# Designing an antibody Fv against a sigma-70 region 4 protein

The target was an RNA polymerase sigma-70 region 4 domain-containing protein from Clostridiaceae.

Target sequence (residues cited without a prefix): MENVAPEALEFIKEKIDQIIKDSKDLDKTEEEIIRLRFGLDEEGPIKIRDLSKKFNLRPKEMKKKVDAIEKKIFNKLKRTI

Starting Fv (heavy chain H: and light chain L:, each numbered sequentially): VH: QVQLVQSGAEVKKPGSSVKVSCKASGGTSSRYSISWVRQAPGQGLEWMGWIIVLIDYTNYAQKFQGRVIITADESSNTAYMELNSLKSEDTAVYYCAKPPVTEDRSPLEQLRNGFGIWGQGTMVTVSS VL: DIVLTQTPLSLPVSLGDQASISCRSSQSLLDSNGNSYLHWYLQKPGQSPKLLIYKASNRASGVPDRFSGSGSGTDFTLKISRVEAEDLGVYFCSQVNGDLRTTFGAGTKLELK

Predicted structure:
């Protein structure tokens, strides 16, 4: 029961968290949105519909915003390679 | 909804390599995880490996370690599976597959939920 | 790797019968949150597999309620309350572990007597 090795899911979360922290292209609101979306914070809305309520956007607008933030993260990853 | 469209059938000689493509359409969530699964004629399903596209991180089944290379091209929403040093036993239908995509869950929560979306399959025949 | 053993390998039925397929795991599939990451698929001839049940008991979207999954840990069952012609094919169980590695059972062919 003790000394359980890290699972791949936890490693993936840590890598995404680091990419977000290293990104200079995200403002504070964008960072908050994407951290909530990936479930990286202890609590708060994860689903697109709940995020749309928190940030006062329609669900389609929230989805577009999340997609745009994801593309910024991809661009940061590509530049690091 | 997200769809996975694979490249066409291939006939290969032993010792050669094959590279199968899998293009995702219908959203960006297809970028999170793609797995490759094969099925020899009359046989069961065999998982080969996955890629987490966002972080370019791969994991391979032990049986295929050293022979399989899974990659992704983010600009074209396409994943690839390359299998080297082909043998007649590699004759199979090769599928790409991914977890279901819903806006109601985190992309990360869905990674363990099985394969809700499958490509149409690519027949690879290895014959001398 | 985790081994999944399906029984029976072949299940002859008449239409309208109840069918029951077993999947036994070599290791517990239960996580600390009570989830068992055991999934069921149907593959009809010439088609890609189709997800029926995920996490032991959850029906995938569009799957009729005559399909039900049960079990936890190591022993899992898929039941079909009234077999229809469209249900014929090969059923696979699978698991996804904490390293996101997947294994499949050998399959159970559901076929007419």
């Amino acid at each position: 029961m003790e000394n359980v090795a890290p699972e791949a899911l936890e490693f993936i979360k840590e890598k995404i968290d680091q990419i977000i922290k290293d990104s200079k292209d995200l403002d504070k609101t964008e960072e908050e949105i994407i951290r909530l979306r990936f479930g990286l914070d202890e609590e708060g809305p994860i689903k697109i519909r709940d995020l749309s309520k928190k940030f006062n956007l329609r669900p389609k607008e929230m989805k577009k915003k999340v997609d745009a933030i994801e593309k910024k993260i991809f661009n940061k990853l590509k530049r690091t390679i | 909804q997200v769809q996975l469209v694979q490249s066409g059938a291939e006939v290969k000689k032993p010792g050669s390599s094959v590279k199968v493509s899998c293009k995702a359409s219908g959203g960006t969530s297809s970028r999170y995880s793609i797995s490759w699964v094969r099925q020899a004629p009359g046989q069961g399903l065999e998982w080969m490996g996955w890629i987490i596209v966002l972080i370019d991180y791969t994991n391979y089944a032990q049986k295929f370690q050293g022979r399989v290379i899974i990659t992704a091209d983010e600009s074209s929403n396409t994943a690839y599976m390359e299998l080297n040093s082909l043998k007649s036993e590699d004759t199979a239908v090769y599928y790409c597959a991914k977890p279901p995509v819903t806006e109601d869950r985190s992309p990360l929560e869905q990674l363990r939920n099985g394969f809700g979306i499958w490509g149409q399959g690519t027949m690879v025949t290895v014959s001398s | 790797d985790i081994v999944l053993t399906q029984t029976p390998l072949s299940l002859p039925v008449s239409l309208g019968d109840q069918a029951s397929i077993s999947c036994r795991s070599s290791q517990s599939l239960l996580d600390s949150n009570g989830n068992s990451y055991l999934h069921w698929y149907l593959q009809k001839p010439g088609q890609s597999p189709k997800l029926l049940i995920y996490k032991a008991s959850n029906r995938a979207s569009g799957v009729p309620d005559r399909f039900s999954g049960s079990g936890s840990g190591t022993d899992f069952t898929l039941k079909i309350s009234r077999v229809e012609a469209e249900d014929l094919g090969v059923y696979f169980c699978s698991q996804v572990n904490g390293d996101l590695r997947t294994t499949f059972g050998a399959g159970t062919k559901l076929e007419l007597k």

All structures and binding effects described here were computed, and none was measured.

## Design 1: L:p.Asp99Asn

As far as binding the target went, L:p.Asp99Asn was predicted to be neutral. At this CDR-L3 position, aspartate and asparagine both hydrogen-bonded to the backbone of target Ala8, so the bond apparently needed no negative charge. The starting design remained the incumbent, the best so far.

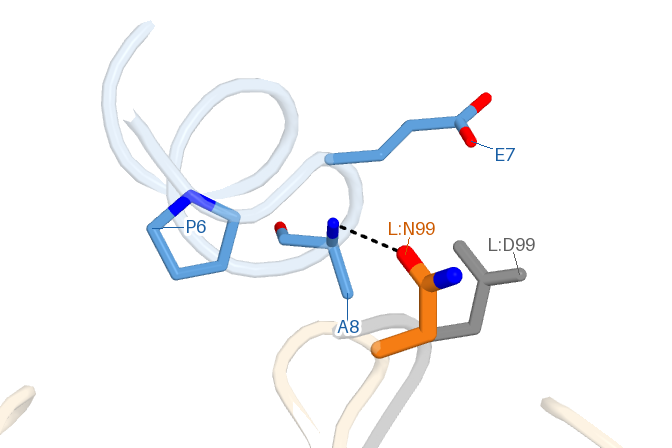
L:p.Asp99Asn, with the old side chain in gray, the new one in orange, and target Pro6, Glu7 and Ala8 in blue. In every panel, a dashed line is a polar contact in that particular model; only those that persist from model to model count as bonds in the text.

## Design 2: H:p.Arg105Glu/L:p.Gly98Arg

The H:p.Arg105Glu/L:p.Gly98Arg mutant was expected to bind more avidly than the incumbent, and took its place. In CDR-L3, L:Gly98 had offered only a backbone hydrogen bond to target Ala8. Arginine made its backbone bond to Leu9 instead, lay against Glu7 and Leu9, and formed salt bridges with Glu7 and Glu10.

In CDR-H3, H:Glu105 kept the backbone bond to target Arg37 despite the charge reversal. The new salt bridges offered a plausible explanation, but neither replacement was tested alone.

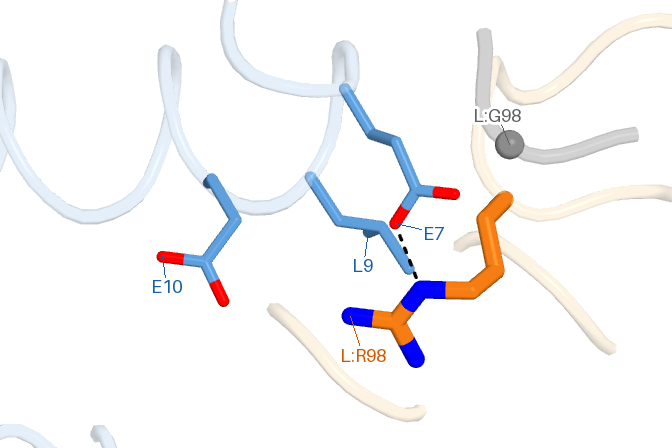
L:p.Gly98Arg beside target Glu7, Leu9 and Glu10.

## Design 3: H:p.Leu108Met

The binder with H:p.Leu108Met matched the incumbent in predicted binding and was not kept. In CDR-H3, leucine had touched target Lys13 and Phe38, whereas methionine reached Leu9, Ile12 and Lys13. The flexible nonpolar chain seemed to trade one set of contacts for another of similar worth.

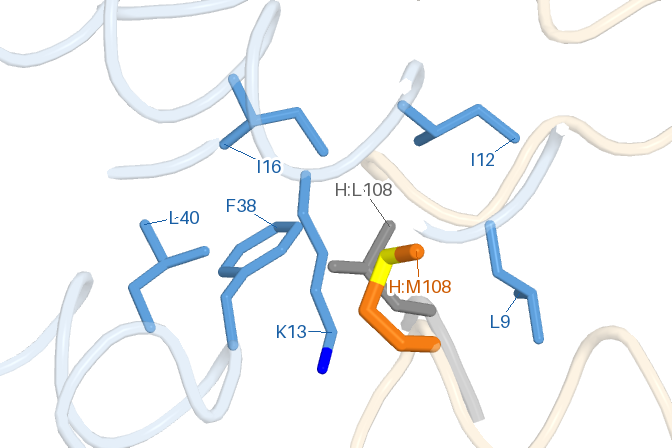
H:p.Leu108Met among target Leu9, Ile12, Lys13 and Phe38.

## Design 4: H:p.Tyr32Ile

For target binding, H:p.Tyr32Ile was computed to be neutral, and the incumbent stayed. Isoleucine rested against target Phe38 just as the CDR-H1 tyrosine had, suggesting that a nonpolar side chain could supply this contact without an aromatic ring.

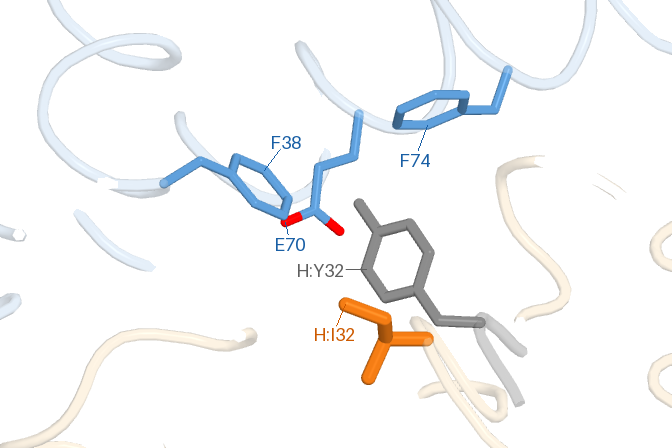
H:p.Tyr32Ile with target Phe38, Glu70 and Phe74.

## Design 5: H:p.Leu108Glu

The H:p.Leu108Glu mutant was predicted to bind less avidly than the incumbent and was dropped. Glutamate gave up leucine's contacts with target Lys13 and Phe38 and touched only Leu9. Since methionine had been tolerated, the likely cost was placing a carboxylate in largely hydrophobic surroundings. A new salt bridge from H:Asp104 to target Arg49 did not compensate.

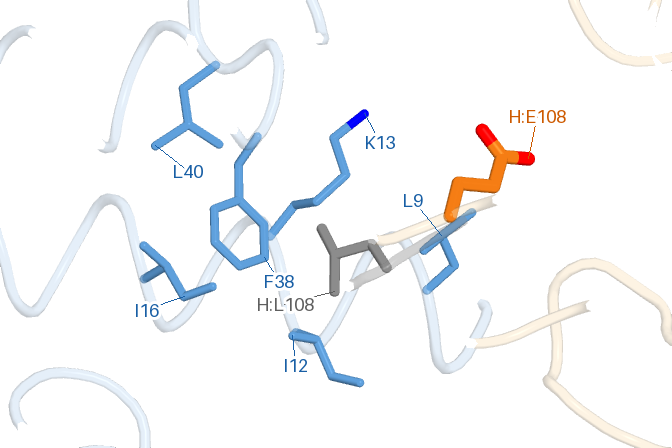
H:p.Leu108Glu among target Leu9, Ile12, Lys13 and Phe38.

## Design 6: H:p.Leu54Pro/H:p.Ser106Arg

The binder with H:p.Leu54Pro/H:p.Ser106Arg was modelled to outbind the incumbent, and both replacements were carried forward. In CDR-H2, leucine had touched target Ile16, Ile73, Phe74 and Leu77, of which proline retained only Phe74. In CDR-H3, arginine exchanged serine's contact with Phe38 for Ile46 and Lys47, while nearby H:Asp104 gained hydrogen bonds to the backbone of target Ile48 and Arg49.

A better seated CDR-H3 may have outweighed both the lost packing and the like charges of H:Arg106 and target Lys47, though the two replacements could not be judged separately.

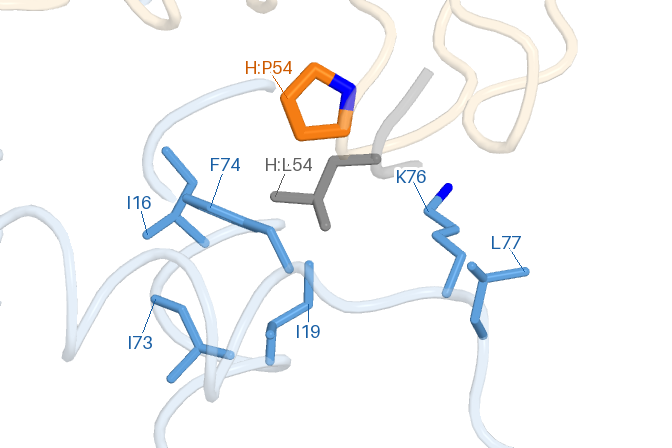
H:p.Leu54Pro near target Ile16, Ile73, Phe74 and Leu77.

## Design 7: L:p.Asp99Asn

In terms of predicted binding, L:p.Asp99Asn was beneficial this time, and it entered the incumbent. Asparagine kept the hydrogen bond to the target's Ala8 backbone and added contact with Glu7. The pose shifted: H:Ile55 left target Lys15 and reached Phe74 and Leu77, H:Asp56 met Lys78, H:Ile52 lost Ile12, and H:Tyr32 lost Phe38.

Removing a negative charge beside Glu7 may have helped now that L:Arg98 engaged that residue. The contrast with design 1 showed that a replacement's value could depend on its background.

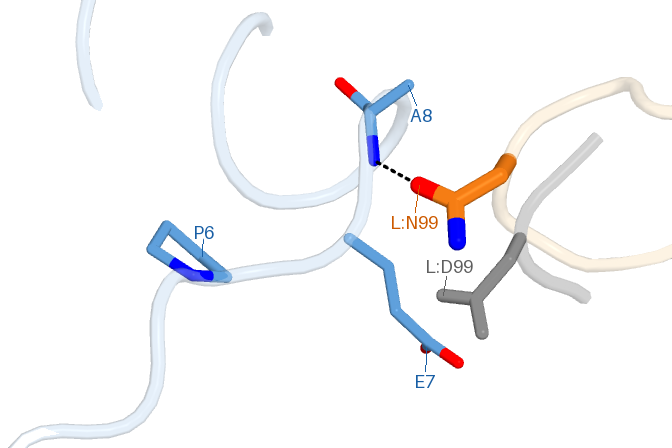
L:p.Asp99Asn beside target Pro6, Glu7 and Ala8.

## Design 8: H:p.Tyr57Lys/H:p.Pro100Leu

The H:p.Tyr57Lys/H:p.Pro100Leu mutant was expected to bind far less avidly than the incumbent and was discarded. The CDR-H2 tyrosine had covered target Phe11, Ile12 and Ile81, but lysine reached only Phe11. A slender, charged chain was probably a poor substitute for a ring on this hydrophobic patch. Neither residue at H:100 in CDR-H3 made steady target contact, yet H:Glu103 lost its backbone bond to target Arg37, so either replacement could have contributed.

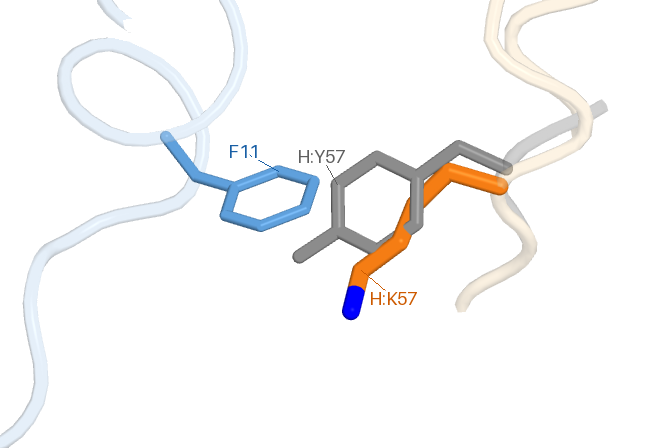
H:p.Tyr57Lys near target Phe11, with the old binder laid onto the new pose.

## Design 9: L:p.Arg98Ser

The binder with L:p.Arg98Ser underperformed the incumbent in the prediction and was not kept. Serine only grazed target Glu7, Ala8 and Leu9, losing arginine's salt bridges and its backbone bond to Leu9. The pose shifted, and H:Ile55 left target Phe74 and Leu77. This single replacement suggested that L:Arg98 helped to hold the whole Fv in position.

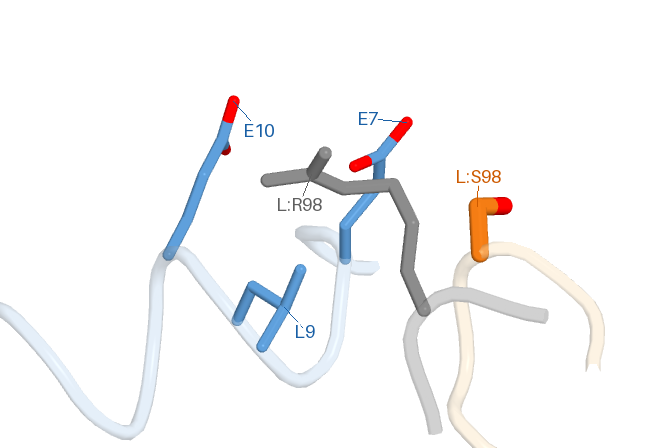
L:p.Arg98Ser with target Glu7, Leu9 and Glu10.

## Design 10: L:p.Arg98Leu/L:p.Asn99Ser

As far as computed binding went, L:p.Arg98Leu/L:p.Asn99Ser was strongly detrimental, and the incumbent stood. Leucine merely brushed target Ala8 and Leu9, and serine was similarly loose against Ala5 and Ala8. The salt bridges and hydrogen bonds of both positions vanished, and in the shifted pose H:Trp50 lost Ala8 too. Releasing neighboring CDR-L3 anchors together probably explained the size of the loss.

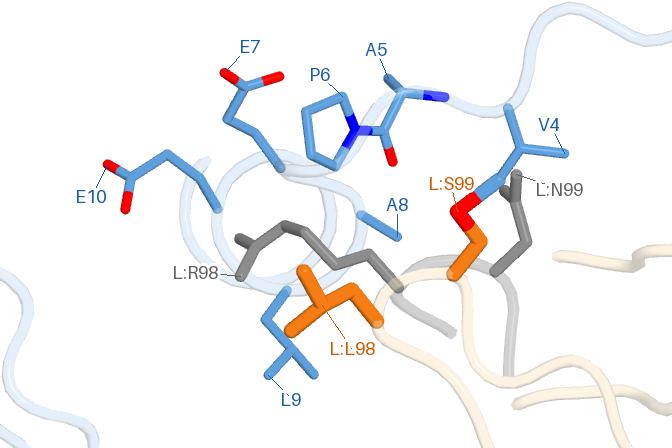
L:p.Arg98Leu/L:p.Asn99Ser along the target stretch from Val4 to Glu10.

## Design 11: H:p.Tyr32Lys

The H:p.Tyr32Lys mutant was predicted to bind much as the incumbent did and was not adopted. Tyrosine had hydrogen-bonded to target Glu70 and leaned on Phe74, while lysine found no steady partner. A salt bridge appearing between H:Glu103 and target Lys63 may have offset the loss, or the tyrosine may have contributed little, as design 4 also suggested.

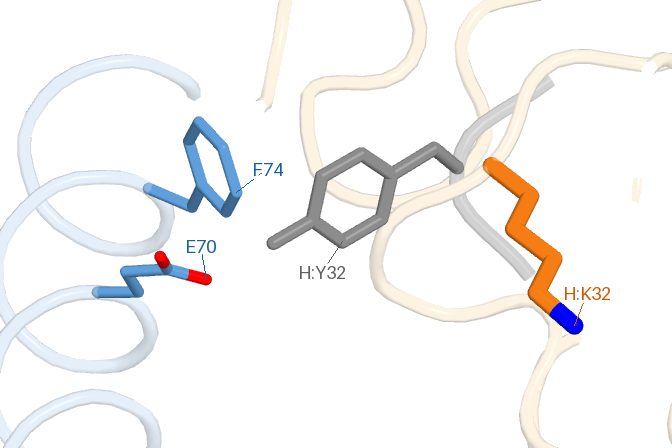
H:p.Tyr32Lys near target Glu70 and Phe74.

## Design 12: H:p.Pro100Leu

The binder with H:p.Pro100Leu was modelled to underperform the incumbent, so proline stayed. Neither residue touched the target steadily, but the pose moved, separating H:Ile55, H:Asp56 and H:Tyr57 from target Leu77, Lys78 and Ile81, respectively. Proline restricts the backbone and may have maintained the shape of CDR-H3. The loss was smaller than in design 8, implying that H:p.Tyr57Lys had done additional harm there.

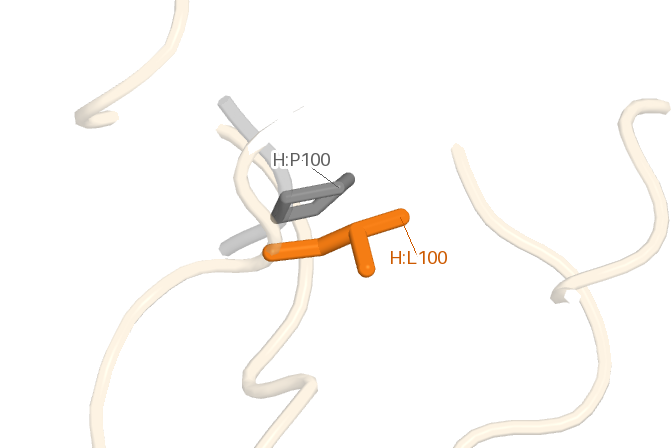
H:p.Pro100Leu, with no target residue close enough to be drawn.

## Design 13: H:p.Pro54Ile/H:p.Tyr57Arg

For predicted binding, H:p.Pro54Ile/H:p.Tyr57Arg was highly detrimental and was set aside. Isoleucine added target Ile16 and Leu77 to proline's contact with Phe74, but arginine kept only Phe11 from the tyrosine's patch, losing Ile12 and Ile81. The resemblance to design 8 pointed to a cost of exchanging the H:57 ring for a positive side chain, although a share for H:Ile54 could not be excluded.

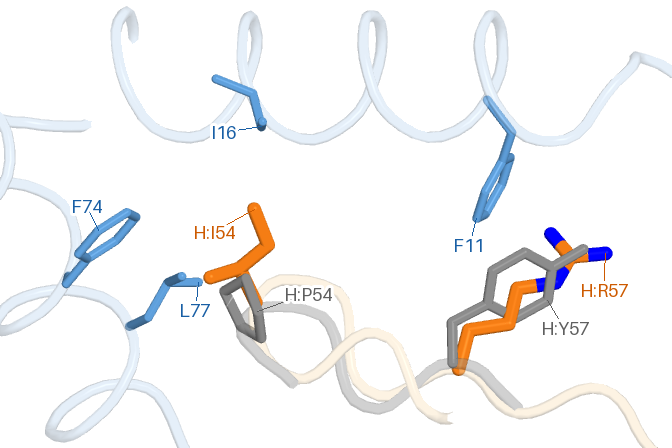
H:p.Pro54Ile/H:p.Tyr57Arg with target Phe11, Ile16, Phe74 and Leu77, the old binder overlaid on the new pose.

## Design 14: H:p.Glu103Gly

The H:p.Glu103Gly mutant was expected to bind about as well as the incumbent, which was retained. Glycine preserved the backbone hydrogen bond to target Arg37 and replaced glutamate's packing against Ile48 with a bond between the two backbones. This CDR-H3 position appeared to work mostly through its main chain.

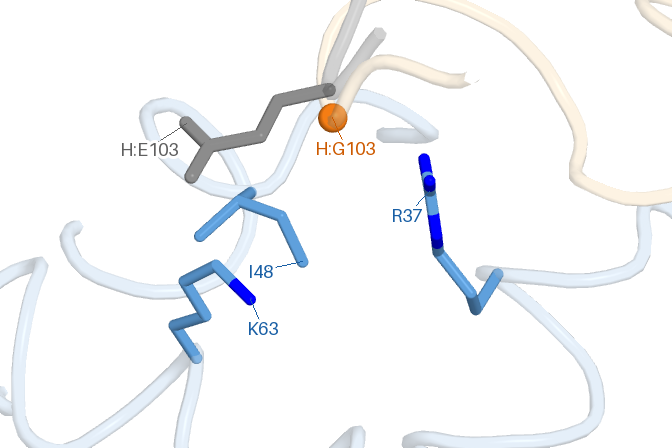
H:p.Glu103Gly beside target Arg37, Ile48 and Lys63.

## Design 15: H:p.Arg112Ser/L:p.Arg98Ser

The binder with H:p.Arg112Ser/L:p.Arg98Ser fell short of the incumbent in computed binding and was dropped. In CDR-H3, H:Ser112 lost arginine's contact with target Leu9. L:Ser98 touched Pro6 but lacked the salt bridges to Glu7 and Glu10 and the backbone bond to Leu9, and the pose shifted. The light-chain replacement had already been harmful alone, leaving the cost at H:112 uncertain.

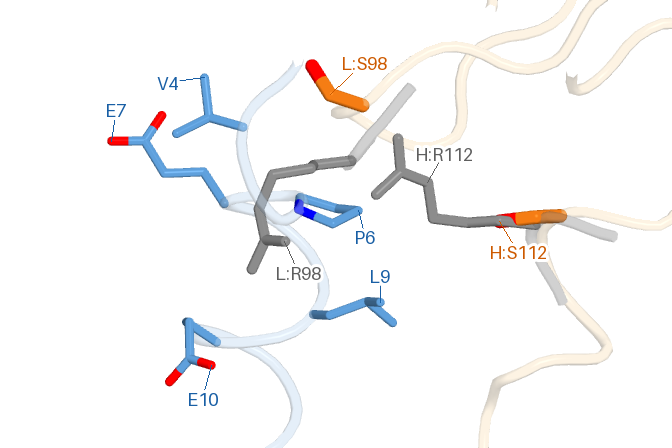
H:p.Arg112Ser/L:p.Arg98Ser near target Pro6, Glu7, Leu9 and Glu10.

## Design 16: H:p.Arg106Tyr/L:p.Arg98Leu

As for binding the target, H:p.Arg106Tyr/L:p.Arg98Leu was predicted to be neutral, and the incumbent stayed. H:Arg106 had touched target Gly39 and Ile46, whereas tyrosine lay along Pro45, Ile46 and Lys47. L:Leu98 lost the salt bridges but, unlike in design 10, kept the contact with Glu7 and the backbone bond to Leu9. That bond may have mattered more than the charge, or the tyrosine may have made up for a loss.

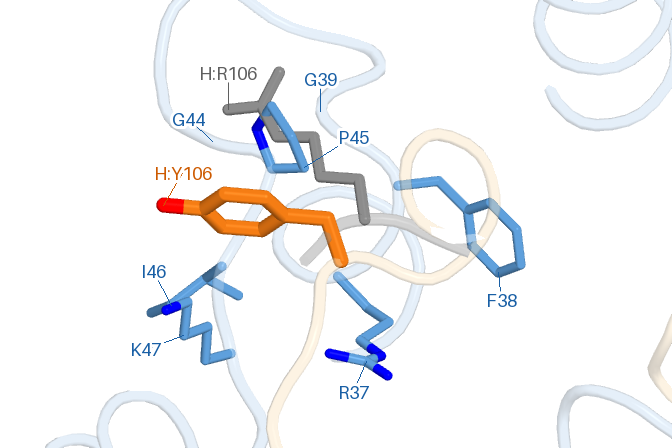
H:p.Arg106Tyr with target Gly39, Pro45, Ile46 and Lys47.

## Design 17: H:p.Ser29Ile

The H:p.Ser29Ile mutant was predicted to bind more avidly than the incumbent and succeeded it. Neither residue at this CDR-H1 position contacted the target steadily, so direct contacts did not explain the gain. Isoleucine may have altered how the loop sat: H:Tyr32 settled against target Glu70 and H:Glu103 formed a salt bridge with Lys63, although H:Arg31 also approached that lysine's like charge.

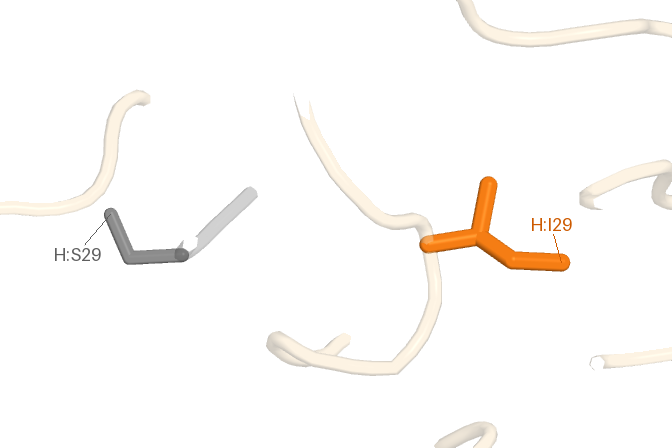
H:p.Ser29Ile, with the old binder laid onto the new pose and no target residue near enough to be drawn.

## Design 18: H:p.Leu108Ile/L:p.Arg98Asn

The binder with H:p.Leu108Ile/L:p.Arg98Asn was modelled to underperform the incumbent by a wide margin and was rejected. Isoleucine kept target Phe38 but traded Ile12 for Lys13. Asparagine scarcely reached Leu9, losing both the backbone bond there and the salt bridge to Glu7. The pose shifted, and H:Tyr32 came away from target Glu70 and Phe74. A loosened CDR-L3 fitted the earlier losses, though the changed branching at H:108 could also have hurt.

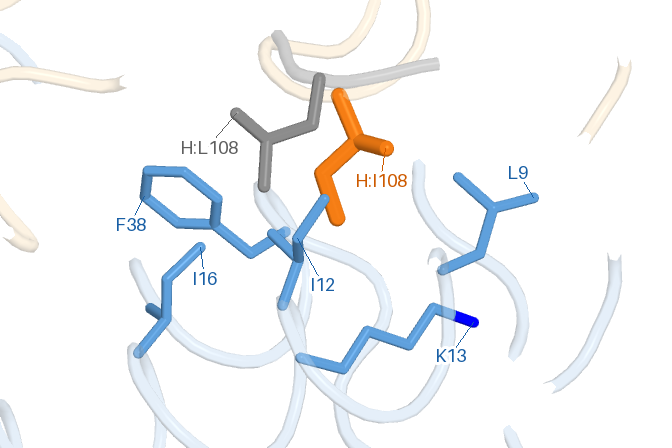
H:p.Leu108Ile among target Ile12, Lys13, Ile16 and Phe38.

## The final design and what the target favored

Design 17 was the best overall, with a confidently modelled interface and far better predicted binding than the start. It carried H:p.Ser29Ile/H:p.Leu54Pro/H:p.Arg105Glu/H:p.Ser106Arg/L:p.Gly98Arg/L:p.Asp99Asn.

Final sequence: VH: QVQLVQSGAEVKKPGSSVKVSCKASGGTISRYSISWVRQAPGQGLEWMGWIIVPIDYTNYAQKFQGRVIITADESSNTAYMELNSLKSEDTAVYYCAKPPVTEDERPLEQLRNGFGIWGQGTMVTVSS VL: DIVLTQTPLSLPVSLGDQASISCRSSQSLLDSNGNSYLHWYLQKPGQSPKLLIYKASNRASGVPDRFSGSGSGTDFTLKISRVEAEDLGVYFCSQVNRNLRTTFGAGTKLELK

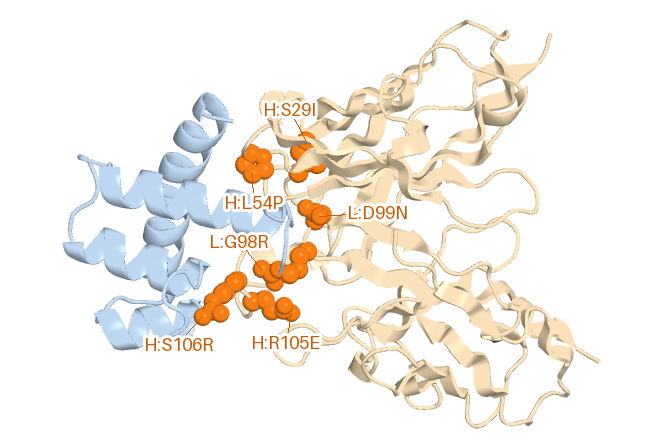
The whole final complex, with the target in pale blue, the binder in pale orange and the side chains that differ from the start as orange spheres.

Along target Glu7 to Glu10, the predictions favored arginine at L:98, combining opposite charge with a backbone bond to Leu9, and neutral, hydrogen-bonding asparagine beside it at L:99. On the hydrophobic helical surface, they favored aromatic H:Tyr57 against Phe11, Ile12 and Ile81, and leucine or methionine at H:108 near Ile12. Nonpolar H:Pro54 and H:Ile55 together covered target Phe74 and Leu77.

CDR-H3 held target Arg37 through backbone bonds from H:103 and H:105, while H:Arg106 lay against Phe38, Gly39 and Ile46. Side-chain identity seemed to matter little at H:103, or at H:32 in CDR-H1. By contrast, H:Pro100 and H:Ile29 were preferred without any steady contact, possibly for loop shape.

The predictions argued against a negative charge at H:108, a positive side chain in place of the H:57 ring, leucine in place of H:Pro100, and replacements at L:98 that gave up the backbone bond to target Leu9.